A phenylalanine on a helix of MSS4, a guanine nucleotide exchange factor, is the landmark of this binding site. It sits beside a methionine, with hydrophobic strand residues and charged loops nearby. The target is a protostome MSS4, and the binder is a nanobody. All structures and binding outcomes here are computational estimates, and none has been measured.

Target: MTSELSLTHEQLVEDGRNKTKLFCERCNSTVLLPNKAVYCEVEFFLPHMKKKTDGTSDTGETIRKYWKVEDMFEFENLGFTNTVETIKYLICADCEIGPIGWHDINDKKAFYIALERVKHAD

Starting nanobody: EVQLVESGGGLVQPGRSLTLSCAASGFVLGIPIMGWYRQAPGKQRELVAAIDDDDIDYADSVKGRFTISRDNAKNSIYLQMNSLRPEDTALYYCAASAEYGNAGLLYWGQGTQVTVSS

The two are predicted to dock like this:
Amino acid sequence: MTSELSLTHEQLVEDGRNKTKLFCERCNSTVLLPNKAVYCEVEFFLPHMKKKTDGTSDTGETIRKYWKVEDMFEFENLGFTNTVETIKYLICADCEIGPIGWHDINDKKAFYIALERVKHAD
Amino acid sequence: EVQLVESGGGLVQPGRSLTLSCAASGFVLGIPIMGWYRQAPGKQRELVAAIDDDDIDYADSVKGRFTISRDNAKNSIYLQMNSLRPEDTALYYCAASAEYGNAGLLYWGQGTQVTVSS
Repeated sequence: MTSELSLTHEQLVEDGRNKTKLFCERCNSTVLLPNKAVYCEVEFFLPHMKKKTDGTSDTGETIRKYWKVEDMFEFENLGFTNTVETIKYLICADCEIGPIGWHDINDKKAFYIALERVKHAD
Repeated sequence: EVQLVESGGGLVQPGRSLTLSCAASGFVLGIPIMGWYRQAPGKQRELVAAIDDDDIDYADSVKGRFTISRDNAKNSIYLQMNSLRPEDTALYYCAASAEYGNAGLLYWGQGTQVTVSS
């Protein structure tokens, strides 16, 4: 048996992929079905979450744990901001709260959803 | 509102061909990515073919048999399906990523049924 943080990882990741569905934390819309993303760690500064109509926050946090999806159409519910430099920020399409993740337009098969910005459940 | 309308599905014999069409309307800025996905009964939806400018991606199961093409003037994509097999039986969906206002969204059509059987 591992630590509580290790058990949380084992509950979320199976064979390197998301074991559970991912949901929007605010409106509970399904974002992604199981087994669609690969767990990865990359440091990326992600602005604090707000409604799209309120713009993008000037402050944020560097987040390290992500679900990487290779095809944007694997998502059940996803929106994108306009590109800032090379980055599109990912949002919930239903409630328009985000960013929940990011995409670099130069890396066409990489869409990153922050583990701590979505809810995991079956 | 953005709408995607598929057409061209039907019942065909194995080994024959079909062409699917998808027309997009209601877009404001453009449609950078469009594609075809399919869902057979009891299976999850899967990629068939997608087009992003000149970049084309095919599922391994359809390479060499299916060809995606795009007519930007009509905001349309097509799927030429040759050498059809029973396992190609599915509901075929058109999908598009379209930019509208300050954000982009994903859009899906209602689907067109392709049934391959004797």

Numbering runs sequentially along each chain, without an antibody scheme. The phenylalanine is target F73, contacted by nanobody I33, Y37, A95, L106 and W108. In CDR3, the backbones of N102 and G104 hydrogen-bond to those of target N82 and F80, while CDR2 aspartates pair with target K108 and K109. Each round mutates the parent sequence, meaning the best nanobody so far.

In round 1, A95L is predicted to bind more weakly. This CDR3 alanine rests against target F73, and with leucine the complex cannot be modelled reliably. There may be room for little more than a methyl group.

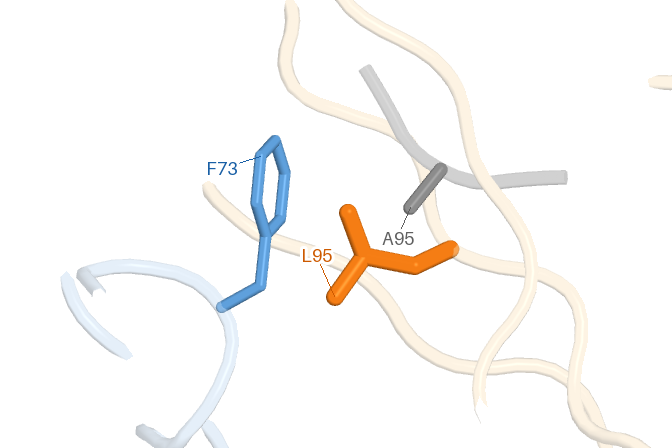
A95L beside target F73, with the old side chain gray, the new one orange and the target blue. Each close-up shows one of several predicted models, with close polar atoms joined by dashes; only those that persist from model to model count as bonds in the text.

Round 2, S97L, is computed to be unfavorable. The CDR3 serine only grazes target M72, F73 and F80. Leucine might seem a good match for those greasy neighbors, but it yields no dependable binding mode, perhaps because of crowding.

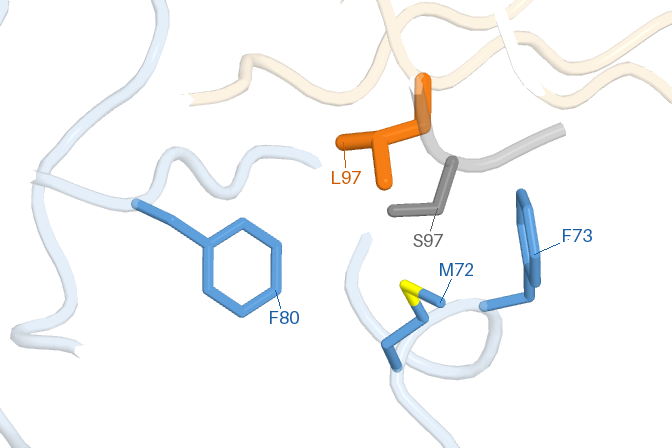
S97L with target M72, F73 and F80.

Round 3 tries I33L, which is predicted to bind more weakly. The CDR1 isoleucine lies against target M72 and F73, whereas the leucine variant has no clear placement. The two residues are isomers, so branching probably matters.

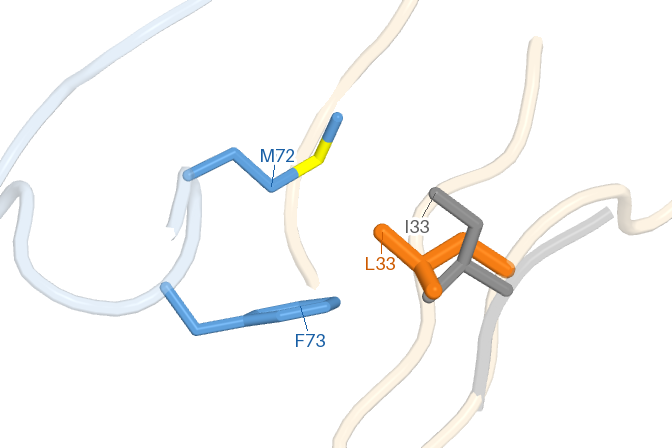
I33L with target M72 and F73.

A95V, in round 4, is computed to be unfavorable. Even this smaller addition to the alanine facing target F73 leaves the complex uncertain, supporting the idea of a tight space.

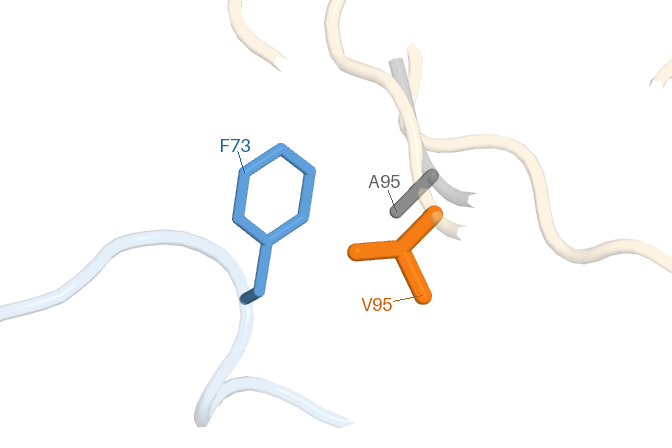
A95V beside target F73.

In round 5, L106F is predicted to bind more weakly. The CDR3 leucine nestles against target M72 and F73, and no reliable arrangement emerges with phenylalanine. A flat, rigid ring may fit poorly there.

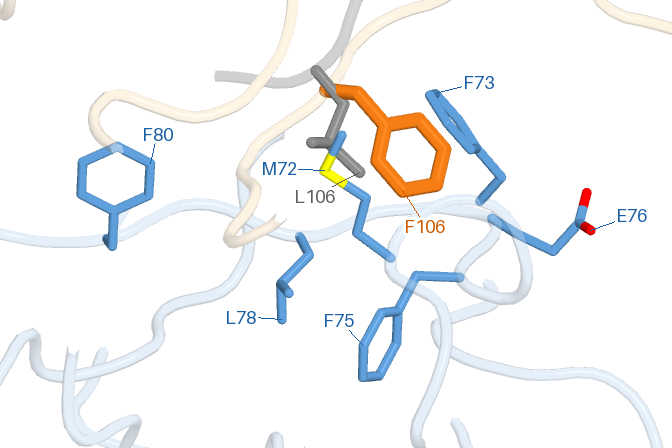
L106F with nearby target residues, including M72, F73 and F80.

Round 6, P32D, is predicted to bind more tightly. The CDR1 proline has no consistent target contact, while aspartate just reaches target K88. A negative charge near lysine could help, as could a freer backbone. However, nanobody I33 loses its packing with F73, and nanobody R45 and E99 lose salt bridges to target E76 and K88, so the contacts alone do not explain the gain. P32D joins the parent sequence.

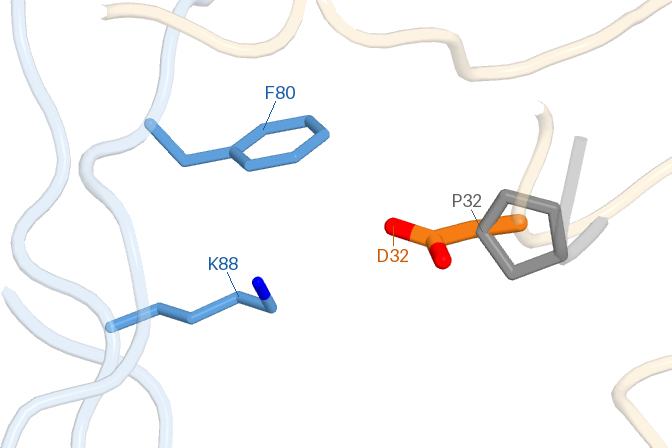
P32D with target F80 and K88.

D52Y, in round 7, is computed to be unfavorable. The CDR2 aspartate forms a salt bridge with target K108, whereas tyrosine merely brushes target D71. Nanobody D55 also loses its bridge to K108. Although I33 regains contact with F73, the lost charge pairing probably outweighs that.

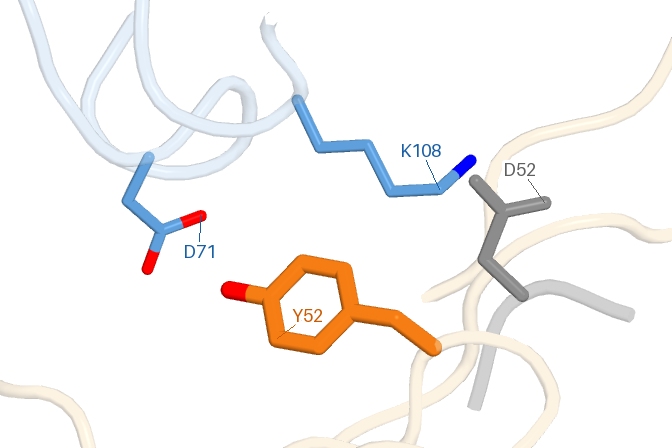
D52Y with target D71 and K108.

In round 8, E99T is predicted to bind about as tightly as the parent sequence. This CDR3 glutamate has already lost its salt bridge and only skims target N82, and threonine makes no lasting contact. Little seems to be at stake, and E99 stays.

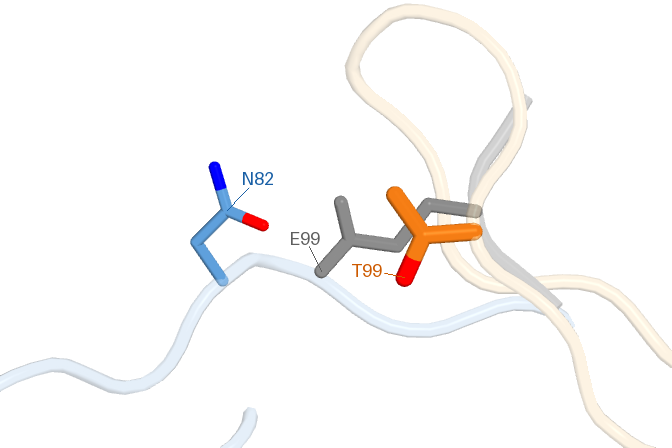
E99T near target N82.

Round 9 brings G104W, which is predicted to bind much more tightly. Tryptophan keeps the backbone hydrogen bond that glycine makes with target F80 and adds a hydrogen bond to target N82, while nanobody I33 settles back against F73. The new bond, along with a backbone less flexible than glycine's, may steady CDR3 along the target strand. The parent sequence now carries P32D+G104W.

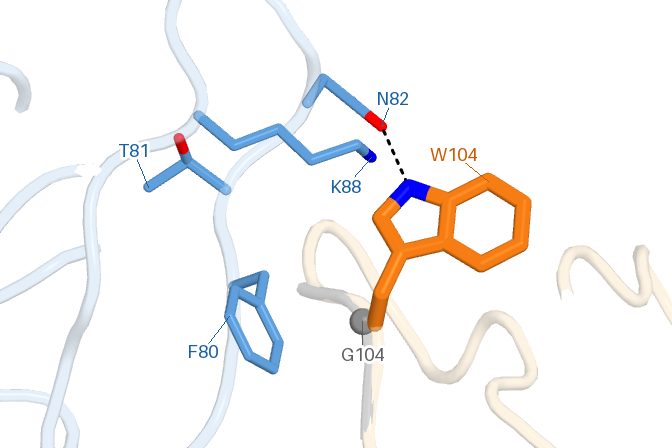
G104W with target F80, T81, N82 and K88.

S97I, in round 10, is computed to be strongly unfavorable. Isoleucine turns serine's glancing contact with target M72 and F73 into real packing. Nanobody L106 gains contacts with target F75 and L78, and R45 regains its bridge to E76. Yet D52 and D57 lose their salt bridges to target K108 and K109, and Y37 stops packing against target D71. The added bulk seems to shift the nanobody at the expense of these contacts.

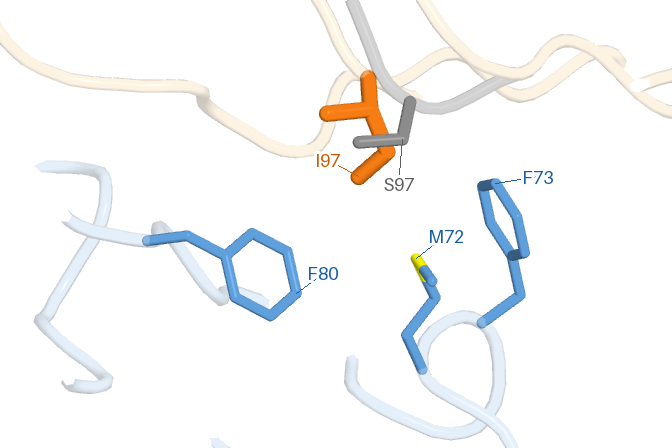
S97I with target M72, F73 and F80.

In round 11, S97F is predicted to bind much more weakly. The ring reaches well beyond serine to press on target M72, F73, L78 and F80, and nanobody R45 and W104 gain contacts too. However, L106 loses M72 and F80, and the bridge from D52 to K108 breaks. Phenylalanine apparently competes with L106 for the same surface, so extra packing at one position can cost contacts at others.

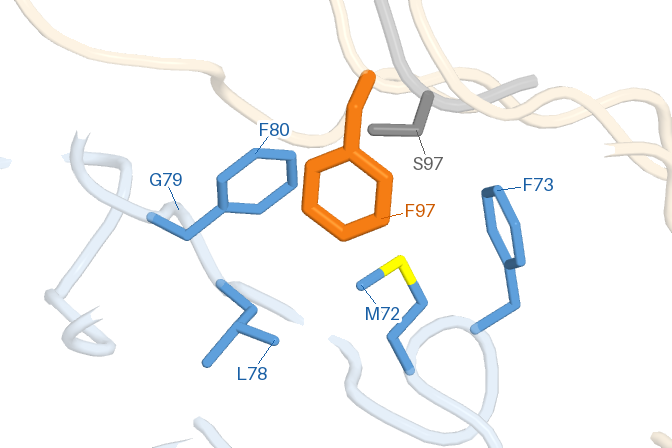
S97F with target M72, F73, L78, G79 and F80.

Round 12, Y107W, is computed to be highly unfavorable. This CDR3 tyrosine makes only marginal contact with target F73, yet the tryptophan variant cannot be placed reliably. The contacts do not account for so large an effect.

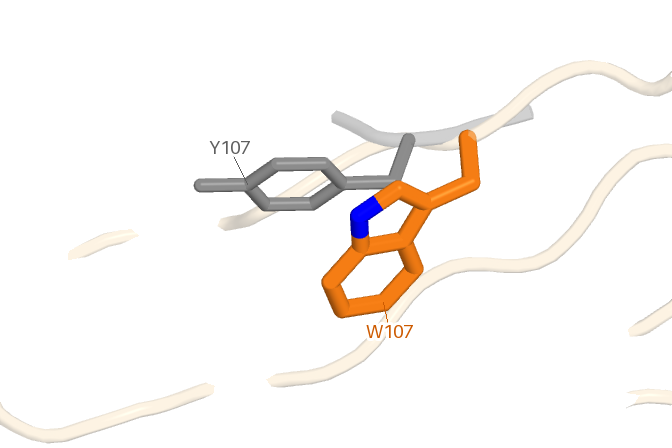
Y107W, with no target residue close enough to draw.

With L106V in round 13, the nanobody is predicted to bind far more weakly. In the parent sequence, leucine spans target M72, F73 and F80. Valine gives no trustworthy complex, plausibly because it is too short to link helix and strand.

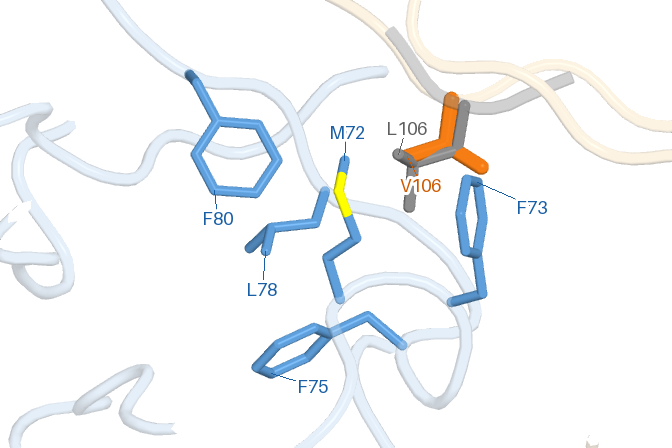
L106V with target M72, F73, F75, L78 and F80.

Round 14 tests L106Y, which is computed to be strongly unfavorable. Leucine's contacts with the same patch again give way to an uncertain binding mode. With valine, phenylalanine and tyrosine all disfavored, the position appears to need leucine's particular size and shape.

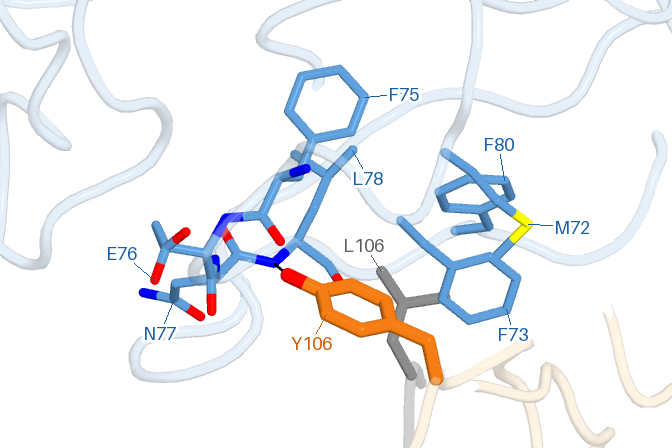
L106Y with surrounding target residues, including M72, F73 and F80.

Round 15 applies I33L to the P32D+G104W parent sequence, and the variant is predicted to bind much more weakly. Leucine loses isoleucine's hold on target M72 and F73, and neighboring nanobody M34 takes over those contacts. This suggests a rearrangement that substitutes poorly for the original fit.

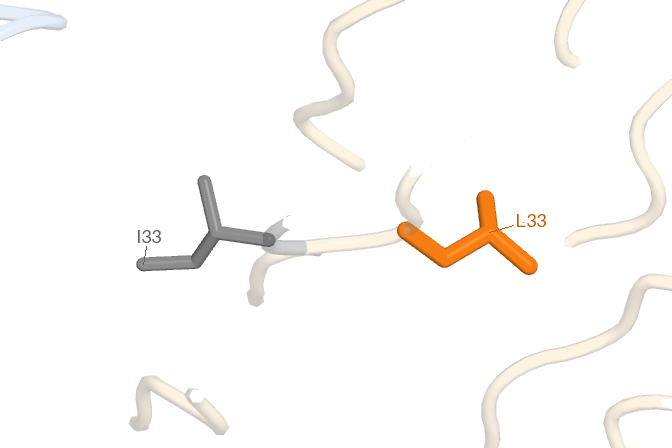
I33L, with the old binder laid onto the new pose and no target residue close enough to draw.

In round 16, A103V is computed to be favorable. The CDR3 alanine only grazes target K52, F80 and I91, whereas valine sits against I91 and E96. Its extra methyl groups probably cover nonpolar surface that alanine hardly reaches. Nanobody D32 also forms a salt bridge with target K88, which may contribute. A103V is kept.

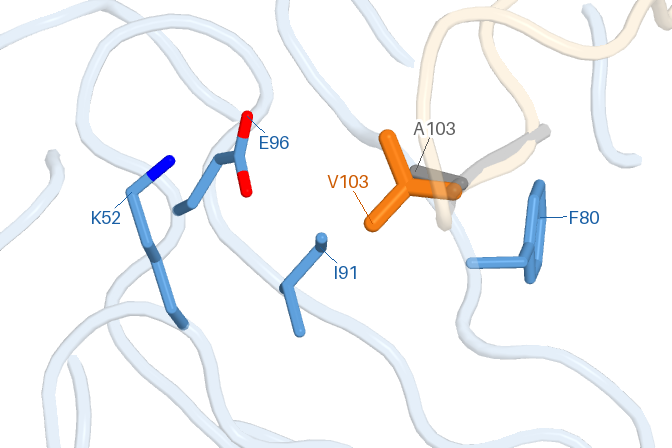
A103V with target K52, F80, I91 and E96.

The best design in the series is P32D+A103V+G104W, which has a confidently modelled interface and is predicted to bind much more tightly than the start.

Its sequence: EVQLVESGGGLVQPGRSLTLSCAASGFVLGIDIMGWYRQAPGKQRELVAAIDDDDIDYADSVKGRFTISRDNAKNSIYLQMNSLRPEDTALYYCAASAEYGNVWLLYWGQGTQVTVSS

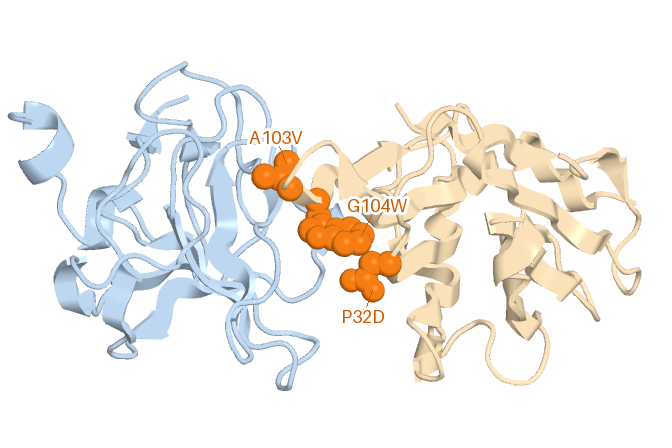
The whole final complex, with the target pale blue, the nanobody pale orange and the side chains that differ from the start as orange spheres.

For this target, the predictions favor a close fit around F73 and M72. On the nanobody, that means beta-branched isoleucine at 33, small residues at 95 and 97, and leucine at 106. Framework Y37 and W108 also contact F73, though neither is varied here. Along the target strand, the predictions prefer tryptophan at 104, hydrogen-bonded to F80 and N82, and valine at 103 against I91 and E96. They also favor aspartates at 32 and 52 facing target K88 and K108, with the untested D57 pairing with K109.

The changes to avoid, by these predictions, are added hydrophobic bulk at 95 or 97, reshaping 33 or 106, tryptophan at 107, and trading the charge at 52 for an aromatic ring. The computed gains come from the edges of the interface, with the side chains around F73 left as they are.